The surface we are looking at belongs to ClpS, the ATP-dependent Clp protease adaptor protein, here from Bacteroidota. Our binder, a nanobody, covers a largely helical patch where phenylalanine, leucine and methionine side chains lie beside acidic ones.

Here is the target: MNTPHIHIYAAVKPEEEHDVDVLTDVQQPWSLIVWNDEVNTFDWVIETLVDVCGHSEEQAEQCALMIHFKGKYAVKNGDYDTLKPMCDAITERGIGATVETVADK

And here is the starting nanobody: EVQLVESGGGLVQPGGSLTLSCAASGSTSGIVGMAWYRQAPGKKRELVAGISSRGLPLYMDSVKGRFTISRDNAKNSVYLQMNSLRAEDTAVYYCTARLEDRRGRLWGQYWGQGTLVTVSS

The two are predicted to dock like this:
């Protein structure tokens, strides 16, 4: 039961003021998981992460190494609406990817 | 065909240090990364640390800050420097290498026979 949380300044008028002027509902419970397979090359995974996720080549190489040795890796965290188009772009390239919650992060 | 030979395992006291070595021989030009795994009695084999052919290291959280992986390209060797050893580091440590074929596809993984590390008083 994970509810998006915002920095609450409750309007019940406890009054009035609190040190948060803007209540925002920041929801970062999602991860873009990329899955290893024996078909996609190391360099193709790196190129995909640079092109789709905006990783530096070094970040993409670290991700690719983790994916290949651990079997999967969370390459980016964020909200669902940001991650889902990336996930779709990755899977269109033939690489396995999912968007999953990070509730137990 | 790639052969991997580990060495450097042994008995060490808690808080001590040990360096593992893994020498790769054979058709090593296709290696894209090498790693150390370990398996304690009754547990699943787990990744410890890895290093890409370009020298970029990675570490699992359980060993970060205590272990250092490095490579010597001239000797086709990878080293795991293990510091501040704990009883839970006791395991058989295995070296592994991931290879791509000539077309760049990731297709092979080779393993050494393992070297035993025991951390005990």

Residues are numbered sequentially along each chain, without an antibody numbering scheme. Every structure and outcome here is computed, and none has been confirmed by experiment.

At the outset, the binder's Ala35, Tyr37, Leu47, Thr96 and Arg98 gather around the target's Phe69. Of the three binding loops, CDR2 lies along the target helix from Glu58 to Met66, while CDR1 and CDR3 reach its Phe42. Each new design is made from the best so far, which I call the working design.

We begin in CDR3, with Arg98 to Tyr. The thing to know about this mutation is that it is predicted to weaken the interaction. Arginine rests against the target's Phe69, and an aromatic ring might seem a natural partner there, but with tyrosine the binder cannot be placed reliably. That leaves no new contacts to interpret, and Arg98 stays.

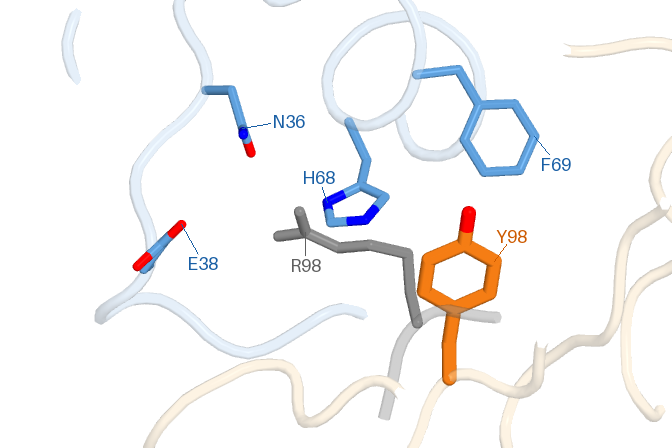
Arg98 to Tyr, with the old side chain gray, the new one orange, and target residues including His68 and Phe69 blue. Dashes in these pictures mark polar contacts in a single prediction; the discussion ignores those that don't recur across predictions.

Against the target, the Glu100 to Leu form is expected to perform worse than the working design. This CDR3 glutamate hydrogen bonds to the backbone of the target's Phe42. A leucine side chain cannot, which may be why no trustworthy complex emerges. We keep the glutamate.

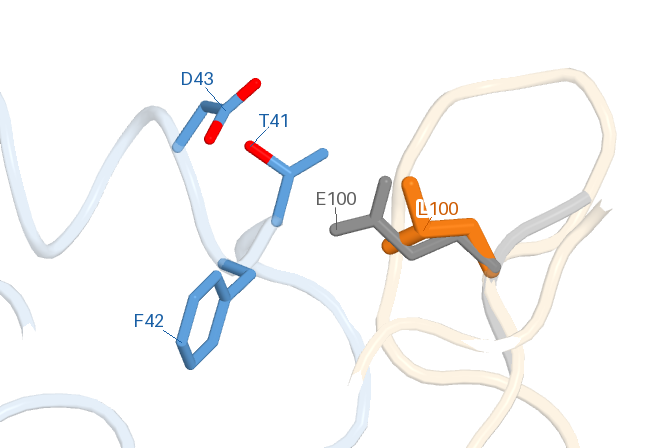
Glu100 to Leu, laid onto the earlier pose, beside target Thr41, Phe42 and Asp43.

From what the model says, Ala35 to Phe, in CDR1, likely diminishes binding. The small alanine sits directly against the target's Phe69, and with phenylalanine the binder's placement becomes uncertain. I suspect there is no room for another ring, and Ala35 remains.

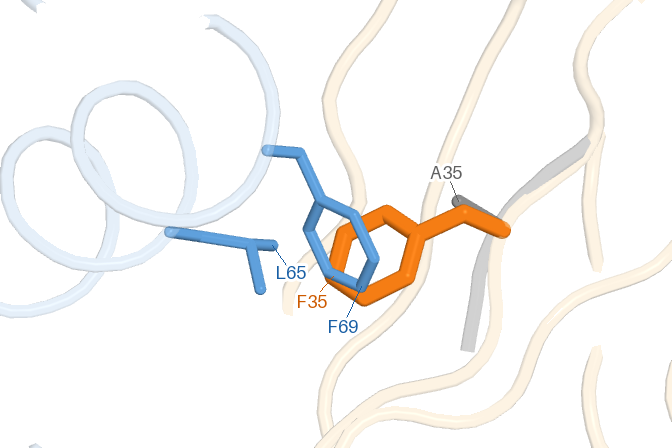
Ala35 to Phe, laid onto the earlier pose, beside target Leu65 and Phe69.

What to know about Gly50 to Lys, in CDR2, is that it weakens the predicted interaction. Glycine only grazes the target's Leu65, and the lysine version finds no convincing fit. A long, charged side chain would plausibly crowd this hydrophobic spot, so we stay with the starting design.

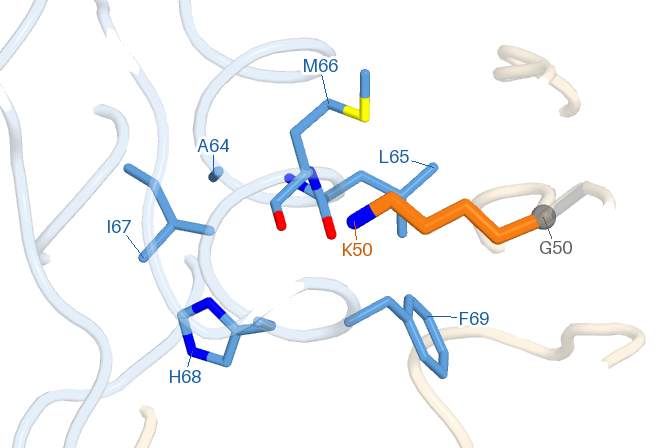
Gly50 to Lys, laid onto the earlier pose, near target Leu65, Met66 and Phe69.

The Leu58 to Ile form, also in CDR2, is predicted to perform far better than the working design. Leucine lies against the target's Leu65 and Met66, and isoleucine keeps both and adds Gln62. The side chains are equal in size, but isoleucine branches closer to the backbone, which may seat it more snugly on the helix. Ile58 is carried forward.

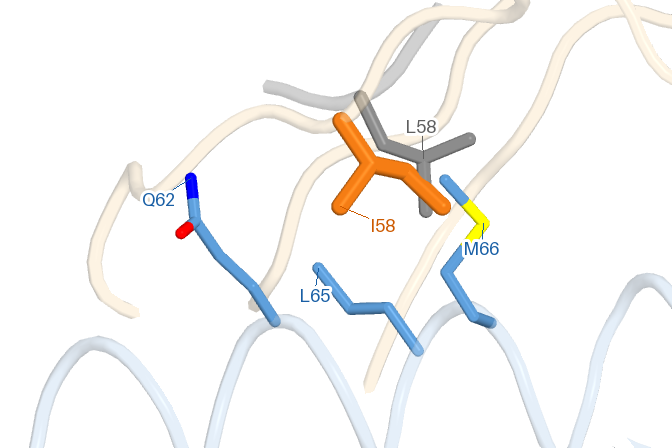
Leu58 to Ile, with target Gln62, Leu65 and Met66.

Now take Val32 to Met and Met34 to Ile in CDR1, together with Ile58 to Phe. From what the model says, they likely diminish binding a great deal. Binder position 32 still meets the target's Phe42, and position 34 still only brushes its Phe69. The new Phe58 trades the target's Gln62 for Phe69, while the binder's Met60 comes away from the target's Met66. The ring may be too bulky, but we cannot separate it from the other mutations. All three are dropped.

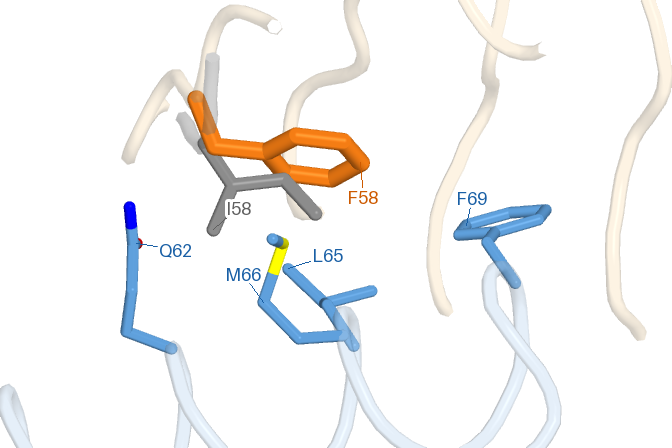
Ile58 to Phe, with target Gln62, Leu65, Met66 and Phe69.

The point about Glu100 to Asn is that it weakens the computed interaction. In the working design, glutamate touches the target's Thr41 and bonds to the backbone of its Phe42. Asparagine keeps the touch but loses the bond, suggesting that polarity alone is not enough here. We leave it behind.

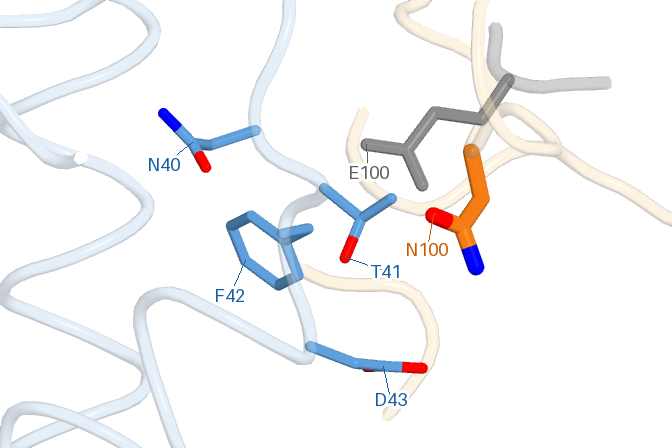
Glu100 to Asn, with target Asn40, Thr41, Phe42 and Asp43.

Against the target, the Glu100 to Asp form is expected to perform better than the working design. Aspartate preserves both the contact with the target's Thr41 and the bond to its Phe42. That phenylalanine begins a helix, where exposed backbone amides generally welcome a negative charge, which could explain why the acids outdo leucine and asparagine.

The shorter acid may also draw CDR3 closer, since the binder's Arg98 now reaches the target's Phe42 and its Trp107 reaches the target's Val39. Although the salt bridge from binder Arg54 to target Asp43 is lost, Asp100 joins the working design.

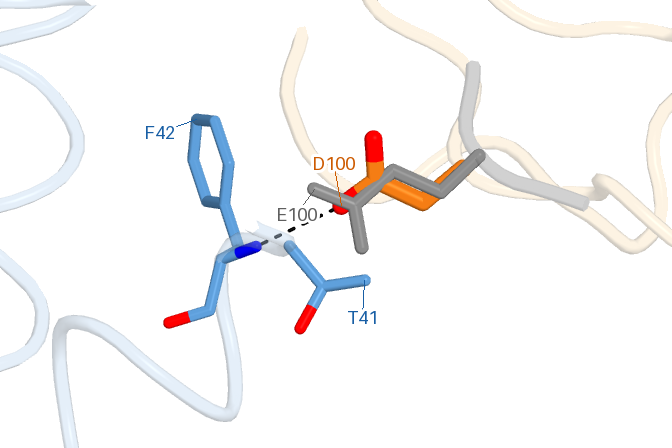
Glu100 to Asp, with the old binder laid onto the new pose, beside target Thr41 and Phe42.

By the model's account, Arg102 to Pro likely has little effect on binding. Neither residue holds a steady contact with the target from this part of CDR3. Nearby, the binder's Trp107 leaves the target's Val39, Asn40 and Thr41 and picks up His68, apparently an even exchange. We keep Arg102.

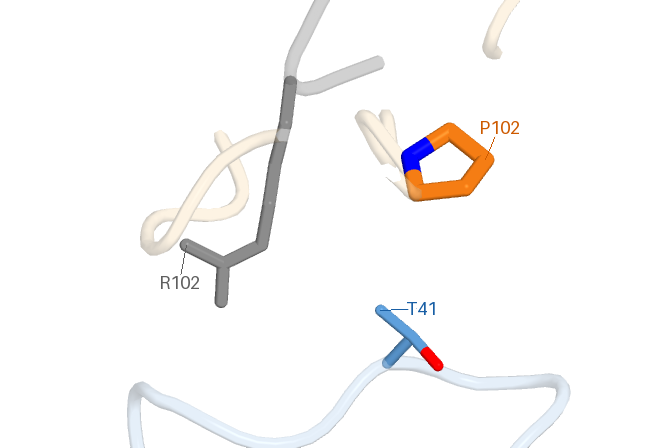
Arg102 to Pro, with the old binder laid onto the new pose, near target Thr41.

The next design combines Gly33 to Ala, Leu56 to Ile and Gly108 to Thr, one in each binding loop. The thing to know about this set is that it is predicted to strengthen the interaction. Where glycine hardly reached the target, Ala33 nestles against its Phe42 and Phe69. Ile56 adds the target's Gln62 to leucine's contacts with Glu58 and Glu61, and binder position 108 has no lasting contact either way.

Elsewhere, the binder's Ser52 gains the target's Phe42. The binder's Trp107 moves its hydrogen bond along the target backbone from Glu38 to Asp37, settling there and leaving Val39 and Asn40. Alanine's methyl may fill a small hydrophobic gap, but no single mutation can claim the gain. All three go forward.

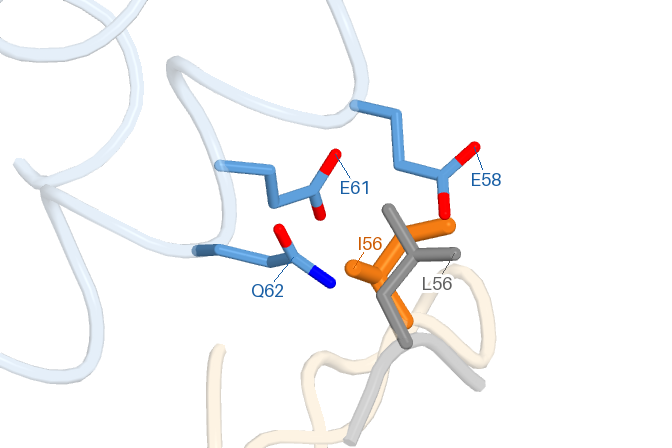
Leu56 to Ile, with target Glu58, Glu61 and Gln62.

The form carrying Ile56 to Leu, Ile58 to Pro and Asp100 to Glu is predicted to perform far worse than the working design. The isoleucines had lined the target helix and the aspartate had held the target's Phe42 backbone, but now no dependable arrangement appears. Leu56 and Glu100 both occur in earlier designs that docked, so I suspect the proline, which can distort a backbone, though it is not tested alone. None is kept.

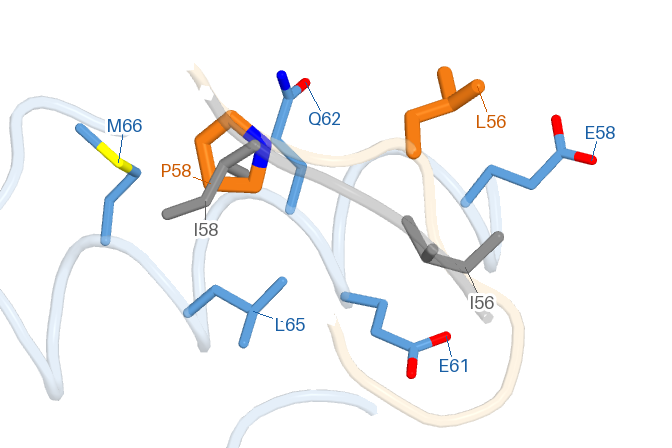
Ile58 to Pro and Ile56 to Leu, with target Glu58, Glu61, Gln62, Leu65 and Met66.

From what the model says, Ala33 to Met likely diminishes binding. Methionine keeps the target's Phe42 and Phe69 and adds its Leu65 and His68, and the binder's Ile58 also reaches Phe69. But in the binder's framework, Tyr37 loses its hydrogen bond to the target's Phe69 backbone, and Leu47 loses the target's Lys70. The larger side chain may wedge the framework away even as it touches more of the target. Ala33 stays.

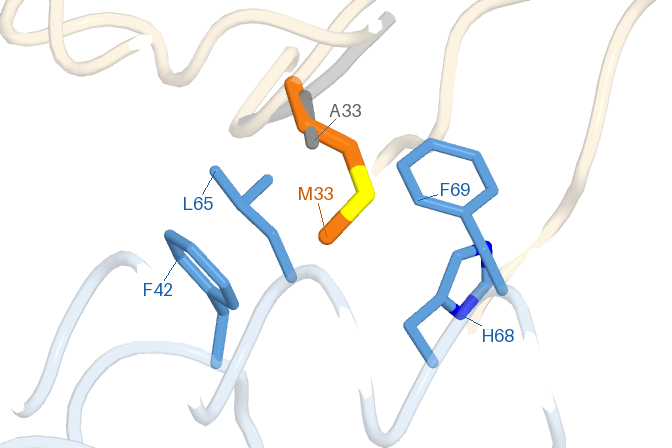
Ala33 to Met, with target Phe42, Leu65, His68 and Phe69.

Consider Ser52 to Thr and Ile56 to Leu in CDR2, with Leu106 to Ser in CDR3. What matters is that together they weaken the modelled interaction. Thr52 keeps serine's neighbours but, despite its hydroxyl, loses the hydrogen bond to the target's Glu61. Leu56 meets the same residues as isoleucine, while Ser106 only skims the target's Glu38 and Val39, where leucine lay closely. Either loss could contribute, and the set is discarded.

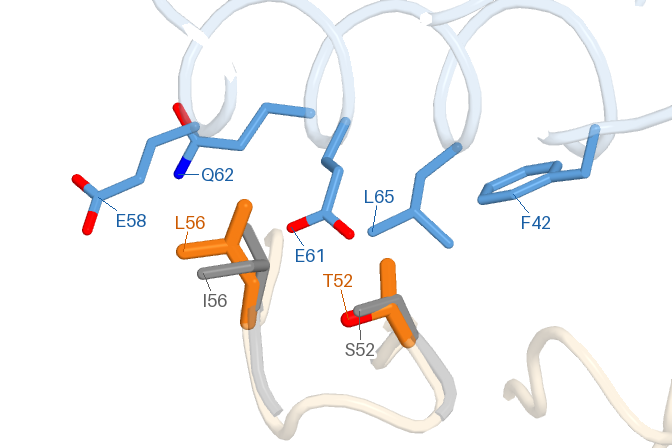
Ile56 to Leu and Ser52 to Thr, with target Phe42, Glu58, Glu61, Gln62 and Leu65.

Against the target, the Leu106 to Tyr form is expected to perform on a par with the working design. Tyrosine, like serine, gives up close contact with the target's Glu38 and Val39. That suggests this contact matters little, and hints that the previous design's trouble lay in CDR2. Leu106 remains.

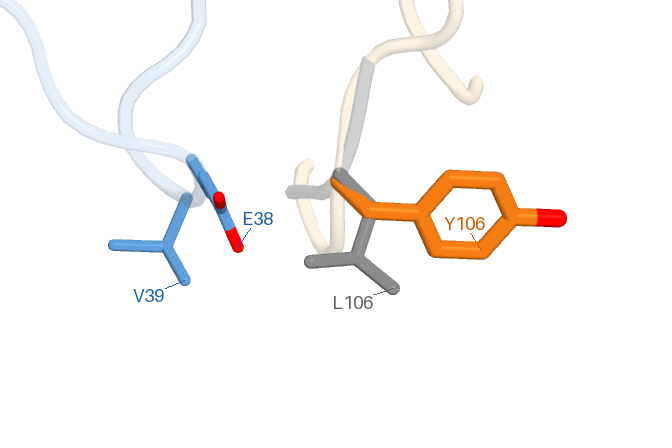
Leu106 to Tyr, with target Glu38 and Val39.

Now take Ile51 to Leu in CDR2, with Arg98 to Gly and Gly104 to Phe in CDR3. As the model has it, they likely diminish binding. Binder positions 51 and 104 scarcely engage the target before or after. Arg98, however, by now leans on the target's Phe42 and His68 and hydrogen bonds to His68 and the Asn40 backbone, and glycine does none of this.

The binder's Pro57 also loses its bond to the target's Gln62, and its Trp107 lets go of the target's Asp37. The binder's Asp100 gains contact with the target's Phe42 and a bond to its Asp43 backbone, but comes close to that residue's like charge. Losing arginine is a plausible cause, though not an isolated one, and we keep none of these.

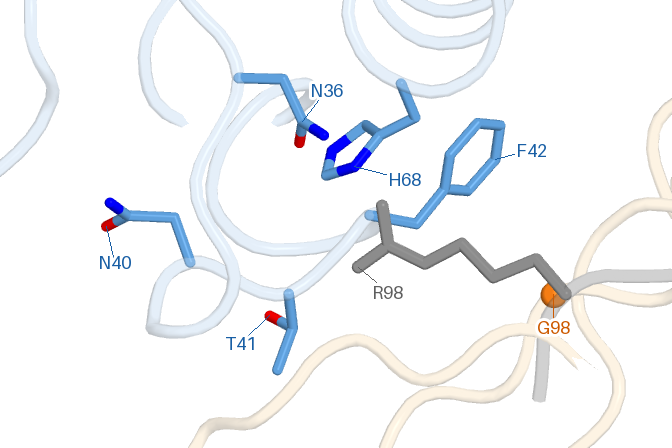
Arg98 to Gly, with target residues including Asn40, Phe42 and His68.

The thing to know about Trp107 to Thr, in CDR3, is that it is predicted to weaken the interaction. Tryptophan spans the target's Asp37, Glu38 and His68 and bonds to the Asp37 backbone. Threonine reaches only Glu38, presumably being too small to bridge loop and helix. Trp107 stays.

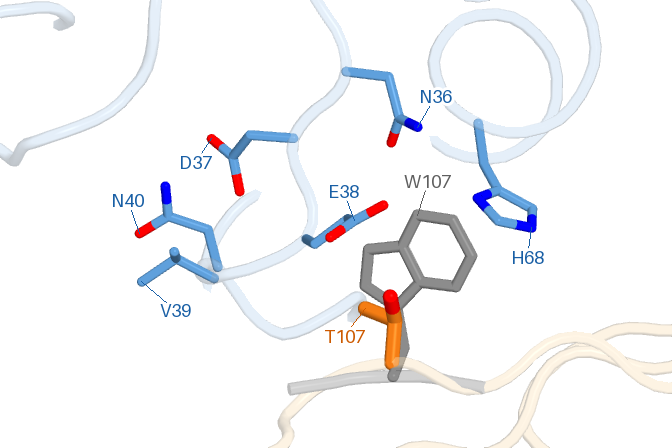
Trp107 to Thr, with target residues including Asp37, Glu38 and His68.

The Arg105 to His form, also in CDR3, is predicted to perform about as well as the working design. Arginine glances off the target's Glu38 and Val39, while histidine settles against Val39. That closer contact brings no clear benefit, so Arg105 is retained.

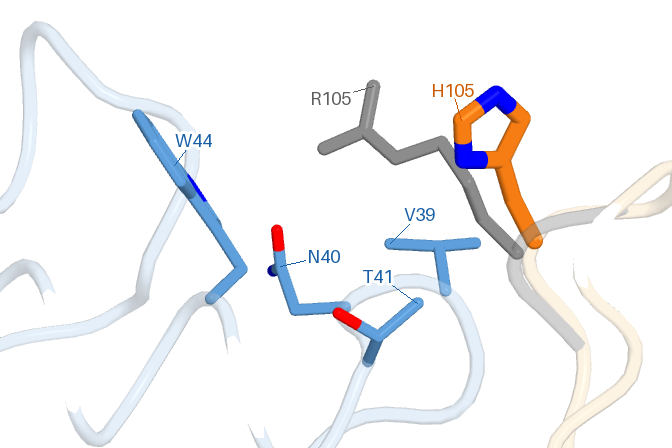
Arg105 to His, with target Val39, Asn40, Thr41 and Trp44.

The best design overall therefore carries Gly33 to Ala, Leu56 to Ile, Leu58 to Ile, Glu100 to Asp and Gly108 to Thr. It is predicted to perform far better than the start, and its interface is modelled with confidence.

Here is its sequence: EVQLVESGGGLVQPGGSLTLSCAASGSTSGIVAMAWYRQAPGKKRELVAGISSRGIPIYMDSVKGRFTISRDNAKNSVYLQMNSLRAEDTAVYYCTARLDDRRGRLWTQYWGQGTLVTVSS

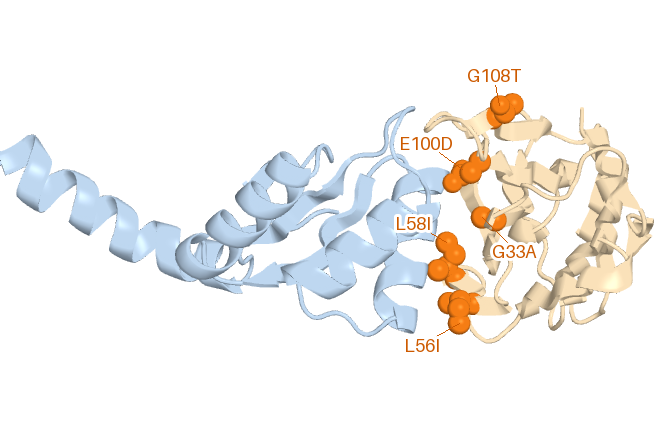
The whole final complex, with the target pale blue, the binder pale orange, and side chains that differ from the start as orange spheres.

So what does this target want from a binder? Along its helix at Gln62, Leu65 and Met66, the predictions favor a compact, branched hydrophobic residue, isoleucine, at binder position 58, with less certain support for another at 56. The target's Glu61 is met by a hydrogen bond from binder Ser52 and a salt bridge from Arg54. Around the target's Phe69 and Leu65, they favor small residues at binder positions 33, 35 and 50, with the framework's Tyr37 and Leu47 close by.

In CDR3, they favor an acid at 100, preferably aspartate, facing the target's Phe42 backbone, and the long reach of Arg98 and Trp107 between the target's loop and its His68. Binder positions 102, 105 and 106 appear more tolerant. What the predictions advise against is bulk at the small positions, a neutral side chain at 100, replacing Arg98 or Trp107 and, judging only from combined mutations, phenylalanine or proline at 58.